Side-chain changes in a minibinder against a MarR regulatory protein

The binder covered a largely helical surface of a MarR regulatory protein from Gammaproteobacteria, where aliphatic and aromatic side chains lay among scattered charged ones. All structures and binding effects described here were model predictions, and experiments might show otherwise.

Target sequence: MNDSMPDDSAPEQANEFIEHMGRVARADGLPRIAGRLFGFFILYGGPCALGELAVKLEVSRGSVSTNTRLLEQLGLLERVSRRGDRKDYFQLTADPFPALLRGIVARARDASAGIAHAHADLPDSWKGAKARLADLDAFYQRIHKATEGIVGSYENGAEDHAKS

Starting binder sequence: MSLSLRIAEAELALIILPQKFMSQFMNSFLNDDDDDDDDDDDDDERWAKIKERMDSFLDKFESLLEKLEELRKEERQ

A model of the two together, with the target as the first chain:
Amino acid sequence: MNDSMPDDSAPEQANEFIEHMGRVARADGLPRIAGRLFGFFILYGGPCALGELAVKLEVSRGSVSTNTRLLEQLGLLERVSRRGDRKDYFQLTADPFPALLRGIVARARDASAGIAHAHADLPDSWKGAKARLADLDAFYQRIHKATEGIVGSYENGAEDHAKS
Amino acid sequence: MSLSLRIAEAELALIILPQKFMSQFMNSFLNDDDDDDDDDDDDDERWAKIKERMDSFLDKFESLLEKLEELRKEERQ
């Protein structure tokens, strides 16, 4: 990663990537600022404090705080402390992919459990609703199955590279 | 675009994709709701459209997972 912010000769391409990630996020249902923050950290690494992010991305401190928390919950950023400084700093998670996959598995499993509960609670005379719940359960089961296979690969791989 | 940037883009897409499906799912349901006719055929057709969207999402999701796995293998080399 870059050691510092580039001068004026580099910012256009960096800004274009940051805005691209914002558009990707927004088009797909996440806040645009979350995408821009992630793109920023991909290019510049961090660690970076909330105030610095607000200035560099030209957004409010409230928006940065909300969206860094979102990215932290998704496993893409992590909080770090600096010696002698009480500010919250964030940086890119070193390997966010396994955490991302585990989150997907957990959400799919929880959704499936809720759907199965609703299905069991409905009277058998509600055939249309029960069929639709079964379809929705199959959807989450397929997500779970596809993702779980890959998570297992990472758990085996992590064990193989434990002395990293 | 560098390999690291391609991986980052794919990772964000993987987080977004389930949320995108839910947003499009709800919009499809709401947009079909202003019809005057209430009959069983309309409900079945609406659900069939939803199932098509679920299948499309699953194909994209599985393809994205495979792509990301391949990119990460390439990065480790």
């Amino acid at each position: 990663m870059n050691d510092s912010m580039p001068d004026d000769s580099a910012p256009e391409q960096a800004n274009e990537f940051i805005e691209h990630m914002g558009r990707v996020a927004r088009a797909d249902g996440l806040p645009r600022i979350a995408g821009r923050l992630f793109g920023f950290f991909i290019l510049y690494g961090g660690p970076c404090a909330l105030g610095e992010l607000a200035v560099k991305l030209e957004v409010s401190r409230g928006s940065v705080s909300t969206n860094t928390r979102l990215l932290e919950q998704l496993g893409l950023l992590e909080r770090v402390s600096r010696r002698g400084d009480r500010k919250d700093y964030f940086q890119l998670t070193a390997d966010p992919f396994p955490a991302l996959l585990r989150g997907i598995v957990a959400r799919a499993r929880d959704a499936s459990a809720g759907i199965a509960h609703a299905h069991a609670d409905l009277p058998d005379s509600w055939k249309g609703a029960k069929a639709r719940l079964a379809d929705l359960d199959a959807f989450y089961q397929r997500i779970h199955k596809a993702t779980e296979g890959i998570v297992g690969s990472y758990e085996n791989g992590a064990e193989d590279h434990a002395k990293s | 675009m560098s390999l690291s940037l391609r991986i980052a883009e794919a990772e964000l897409a993987l987080i977004i994709l389930p949320q995108k499906f839910m947003s499009q799912f709800m919009n499809s349901f709401l947009n079909d709701d202003d019809d005057d006719d209430d009959d069983d055929d309309d409900d079945d057709e609406r659900w069939a459209k939803i199932k098509e969207r679920m299948d499309s999402f699953l194909d994209k999701f599985e393809s994205l997972l495979e792509k990301l796995e391949e990119l990460r293998k390439e990065e480790r080399q």

The first helix of the 77-residue binder lay against target residues including M21, D28, F38 and L100, while the second followed the target from R132 to Y154. Each candidate was made from the template, meaning the best design up to that point.

1. L14Y/W47H was computed to be neutral, and the starting design remained the template. The binder shifted, and its Y14 met target V24, A25, D28 and L30, whereas the leucine had met L100 and I104. Binder H47 preserved the tryptophan's contact with target R132 and its hydrogen bond to D135. Contacts gained along the first helix may have offset those lost.

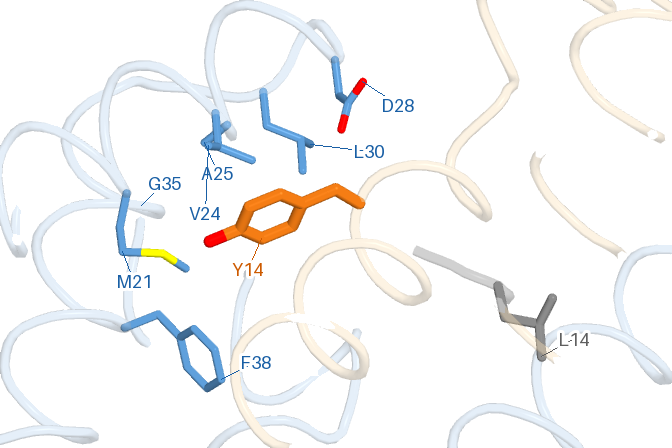
L14Y near target V24, A25, D28 and L30, with the old binder laid onto the new pose, the old side chain gray, the new one orange and target residues blue. Throughout, dashed lines are the polar contacts of just the one model drawn; some don't hold up in repeat predictions, and the text doesn't count them.

2. K20Y/L58Y left the modelled interface about as good as before and was not retained. At binder position 20, tyrosine exchanged a salt bridge to target D28 for added contact with G29. Binder Y58 touched only target R142, where leucine had also reached F139 and I143, and binder E62 lost its salt bridge to R142.

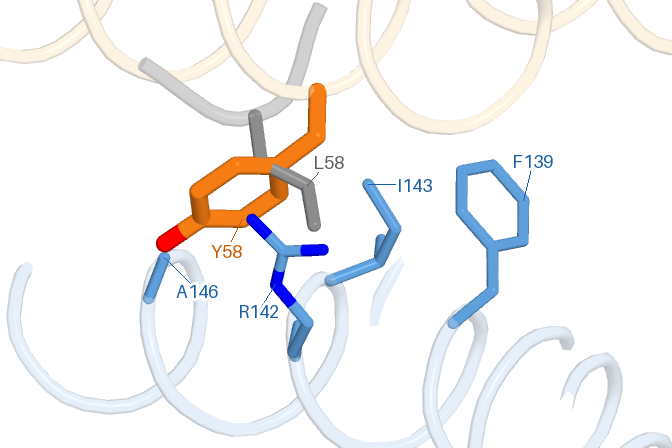
L58Y beside target F139, R142, I143 and A146.

3. With W47D/L58M, the modelled interface deteriorated. The binder could not be placed reliably, so its new contacts were unknown. Its W47 had rested against target R132 and D135, and an aspartate there might repel D135, although the effect could not be separated from that of L58M.

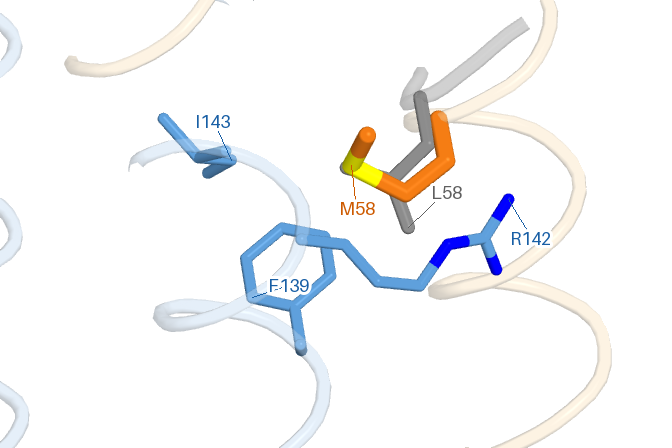
L58M with target F139, R142 and I143.

4. M54F was computed to be unfavorable. Binder M54 had lain against target F139, and the candidate yielded no dependable binding arrangement. The rigid ring may have fitted poorly in a space that accommodated flexible methionine.

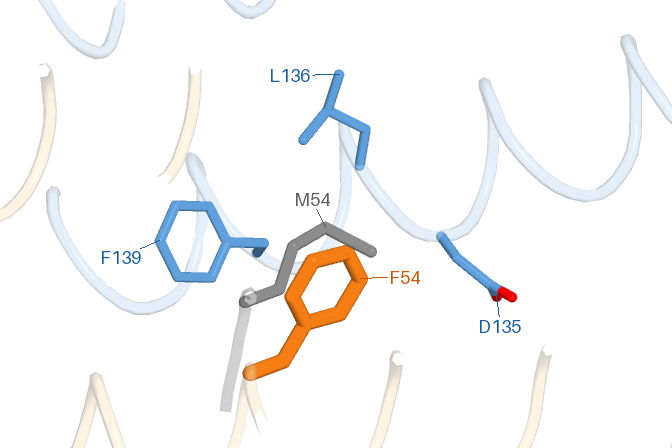
M54F near target D135, L136 and F139.

5. E11L/E62W made the modelled interface deteriorate and left the binder's position uncertain. Binder E11 had only grazed target F38, P96, F97 and L100, while E62 had paired with target R142. Candidate 2 had lost that salt bridge without net cost, so tryptophan's bulk or the new leucine may also have mattered.

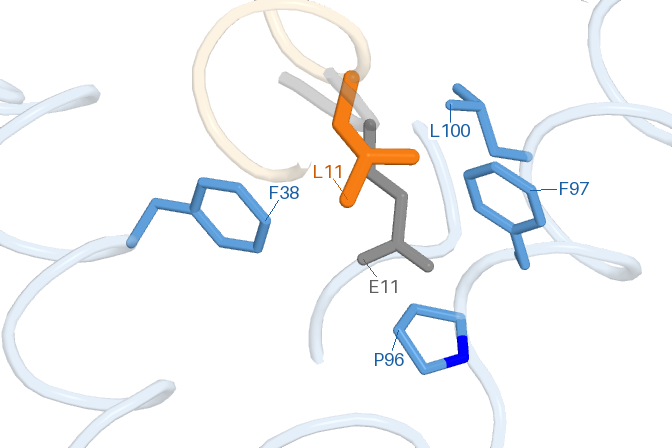
E11L with target F38, P96, F97 and L100.

6. K51P was computed to be strongly unfavorable, and no reliable complex emerged. Binder K51 had formed a salt bridge with target D135. Proline lacks both the charge and a backbone amide hydrogen, so it probably disrupted the second helix as well as the ion pair.

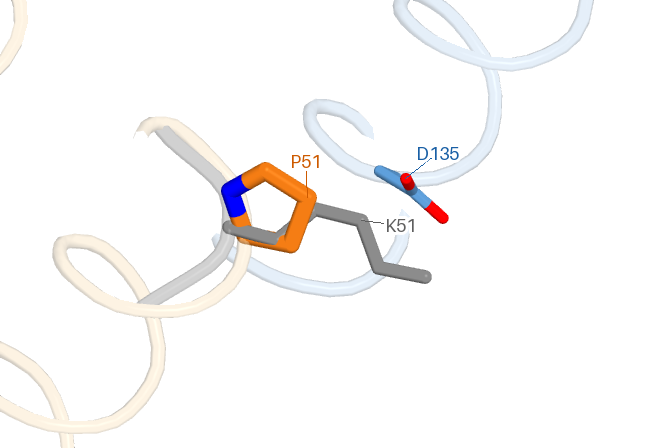
K51P beside target D135.

7. L5F made no appreciable computed difference, and the template stood. The binder's leucine had touched target F17 and I42, whereas phenylalanine touched I42 and L43, apparently an even trade of hydrophobic partners.

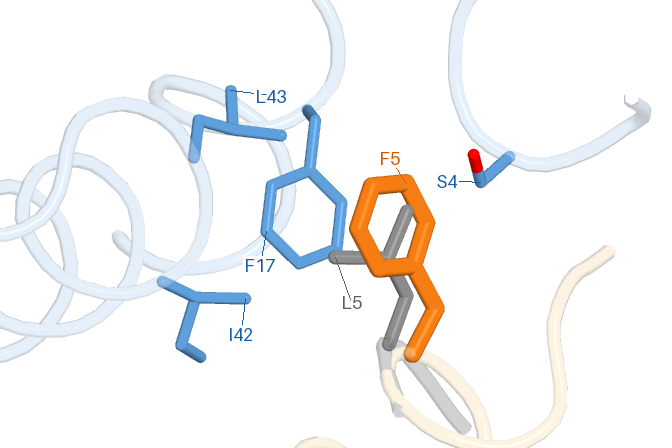
L5F among target F17, I42 and L43.

8. Under W47Q/E62Y, the modelled interface deteriorated sharply. The binder gave up the indole that had covered target R132 and D135, along with the carboxylate paired with R142. No trustworthy structure resulted, and either change could have been responsible.

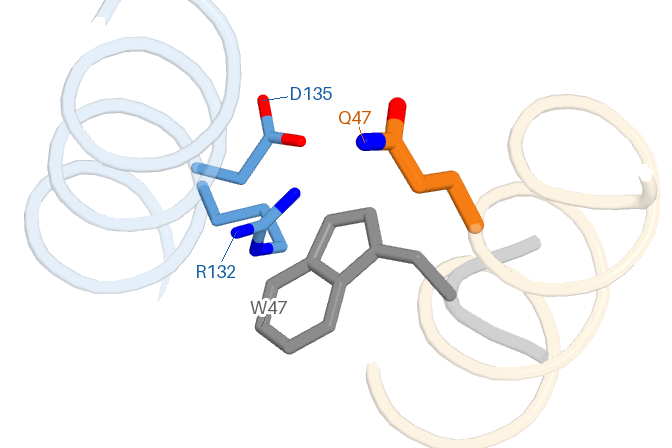
W47Q near target R132 and D135, with the candidate laid onto the earlier design's pose.

9. F57W/R76Y was computed to be neutral and was not carried forward. Binder W57 met target F139 and I143 just as phenylalanine had, suggesting room for a larger ring. Binder position 76 had no persistent contact with either side chain in place.

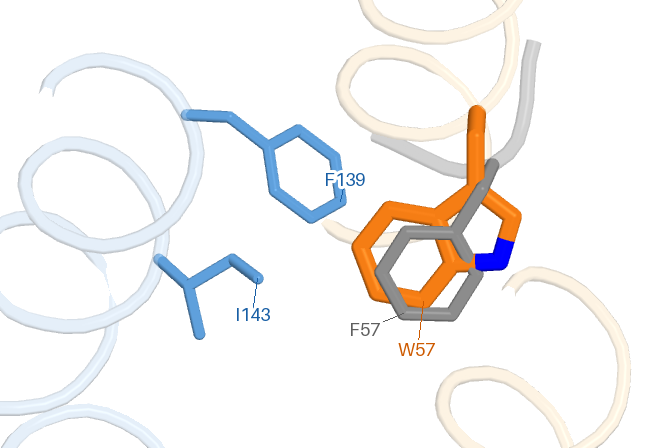
F57W against target F139 and I143.

10. The computed effect of M54F/R76N was unfavorable, with the binding geometry unresolved. Because binder R76 had lacked a steady partner and M54F had been unfavorable alone, replacing the methionine next to target F139 was the likelier cause.

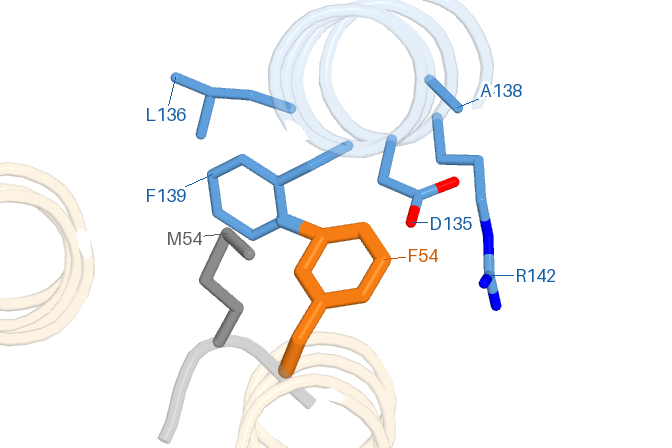
M54F with target D135, L136, A138, F139 and R142.

11. W47Q/E69F was computed to be highly unfavorable and gave no dependable placement. Binder E69 had merely brushed target I150 and S153. Both candidates containing W47Q had now fared very poorly, which suggested a role for the ring against target R132, although that change was never tested alone.

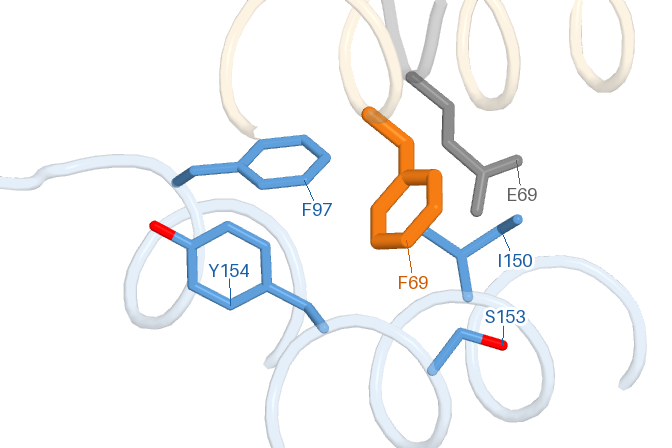
E69F near target F97, I150, S153 and Y154.

12. With E11D, the modelled interface neither improved nor deteriorated, so the template was kept. The shorter side chain lost glutamate's marginal contacts around target F97. As the binder shifted, its F29 reached target R132 and its L14 left target L100.

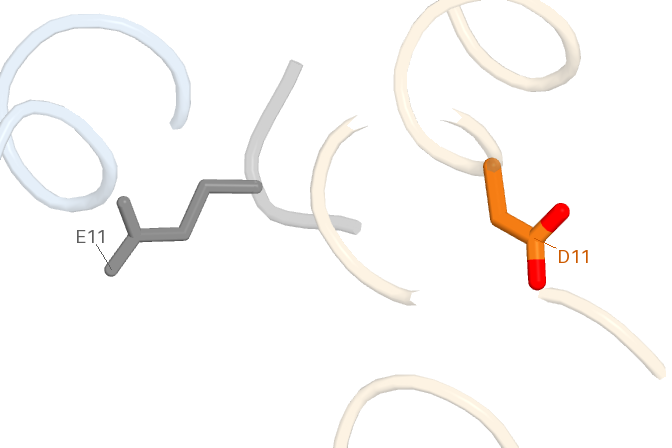
E11D with the old binder laid onto the new pose and no target residue close enough to draw.

13. L12F/I15F was computed to be favorable and became the template. Binder F12 retained target M21 and F38 and added V24, A25, G35 and L76. Binder F15 retained target L74, L76 and L100 and added P96 and F97. Elsewhere, binder Q19 reached target L74, while binder R72 lost target D95 and F97. The larger rings probably filled this hydrophobic region more completely, though their separate contributions were unknown.

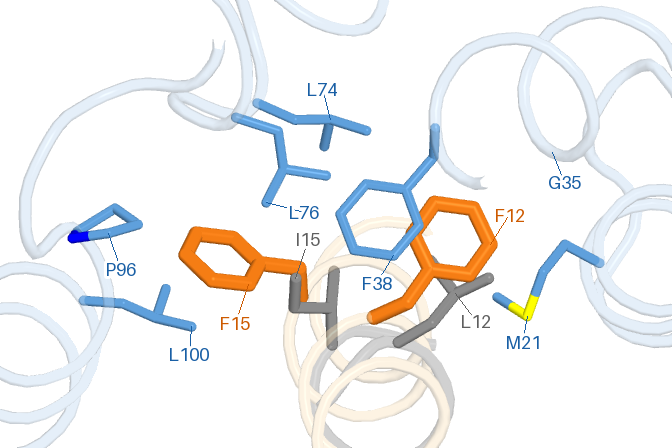
L12F/I15F among target M21, G35, F38, L74, L76, P96 and L100.

14. P18H improved the modelled interface and was carried forward with both phenylalanines. The binder's proline had made no lasting contact, whereas histidine lay against target L100 and I104 and hydrogen-bonded to R107. Removing a proline from the first helix may also have helped its geometry.

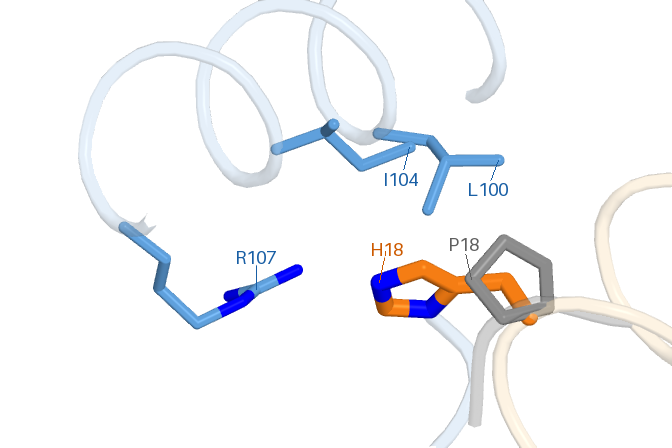
P18H beside target L100, I104 and R107.

15. K20H/L30H was computed to be favorable, and both changes entered the template. Binder K20 had by now only skimmed target D28, but histidine contacted D28 and G29 and hydrogen-bonded to the D28 backbone. Binder M22 and F25 gained target F139 and L136, respectively, while binder F15 lost P96 and F97, and H18 lost L100. Binder position 30, in a loop, had no steady partner before or after. The contacts thus pointed to K20H, without excluding an indirect effect of L30H.

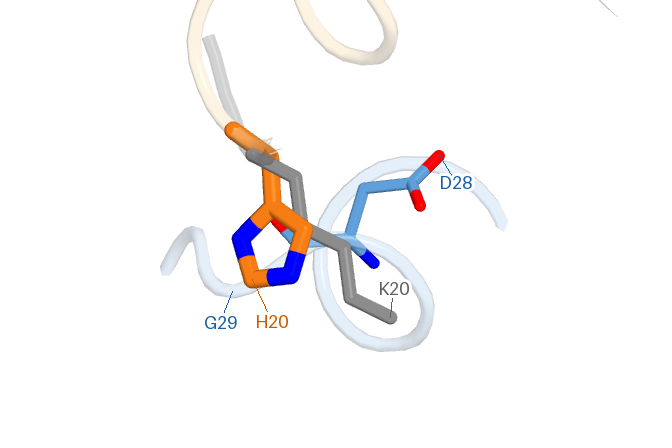
K20H next to target D28 and G29.

16. A8V had essentially no computed effect and was not adopted. The binder's valine kept alanine's contact with target I42 and also reached F38. The site seemed to tolerate a slightly larger side chain without rewarding it.

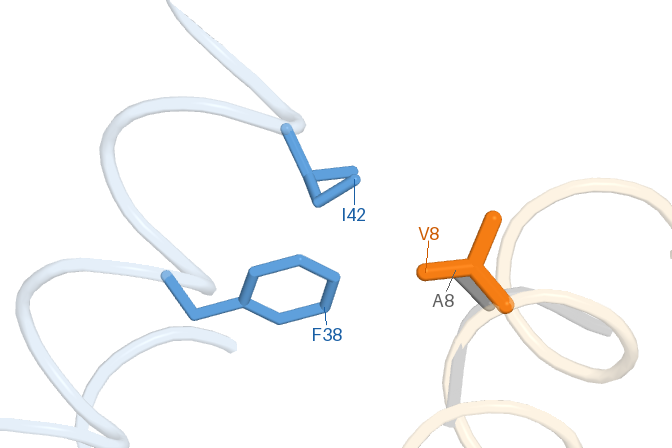
A8V with target F38 and I42.

17. After L68G/E69D, the modelled interface deteriorated severely. Both original binder residues had rested on target I150. Glycine made no steady contact and may have loosened the helix, while aspartate sat near the like charge of target D160. Binder E11 also lost its hydrogen bond to target Y154, and binder F12 and I16 lost target V24. A new salt bridge from binder K60 to target D28 evidently did not compensate.

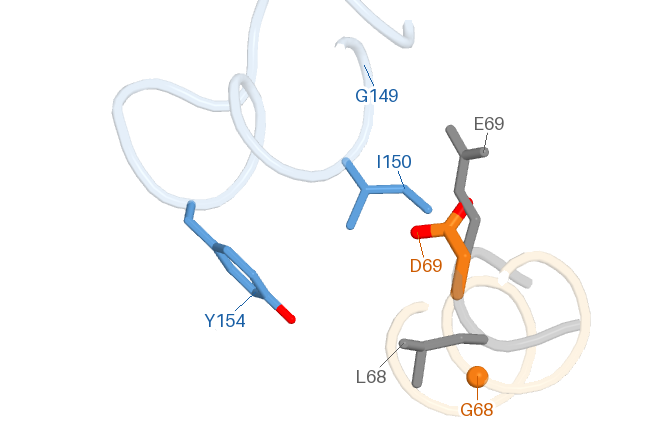
L68G/E69D near target G149, I150 and Y154.

The best design overall was candidate 15, which carried L12F/I15F/P18H/K20H/L30H. It was computed to be far more favorable than the starting design, and its interface was predicted with confidence.

Final binder sequence: MSLSLRIAEAEFALFILHQHFMSQFMNSFHNDDDDDDDDDDDDDERWAKIKERMDSFLDKFESLLEKLEELRKEERQ

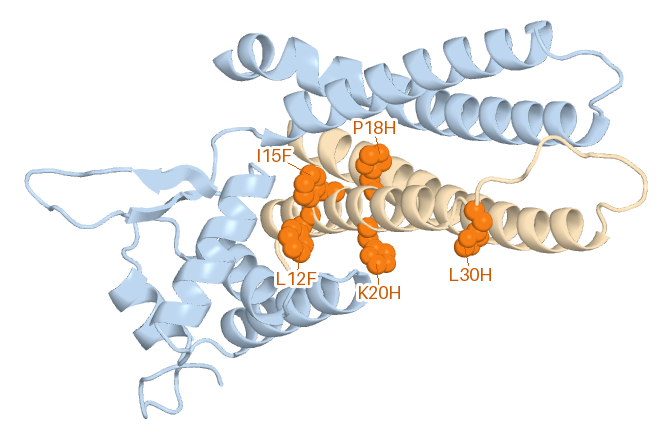
The final complex, with the target pale blue, the binder pale orange and side chains that differ from the start shown as orange spheres.

On the binder's first helix, the predictions favored phenylalanines at positions 12 and 15, introduced together against the hydrophobic surface around target M21, F38, L76 and L100. They also favored histidine over proline at position 18, next to target I104, and histidine at position 20, beside the backbone of target D28, although the latter was tested only with L30H. Extra bulk at binder positions 5 and 8 brought no benefit.

On the second helix, the predictions favored keeping the original side chains: an aromatic ring at 47 against target R132, lysine at 51 opposite D135, flexible methionine at 54 and an aromatic residue at 57 against F139, and leucine at 68 with glutamate at 69 against I150. Binder D59 and E62 complemented target R142. Proline at 51 and phenylalanine at 54 were the clearest things to avoid, each being computed to be unfavorable alone. Evidence from paired changes also argued against aspartate or glutamine at 47, large aromatics at 62, and glycine at 68 combined with aspartate at 69.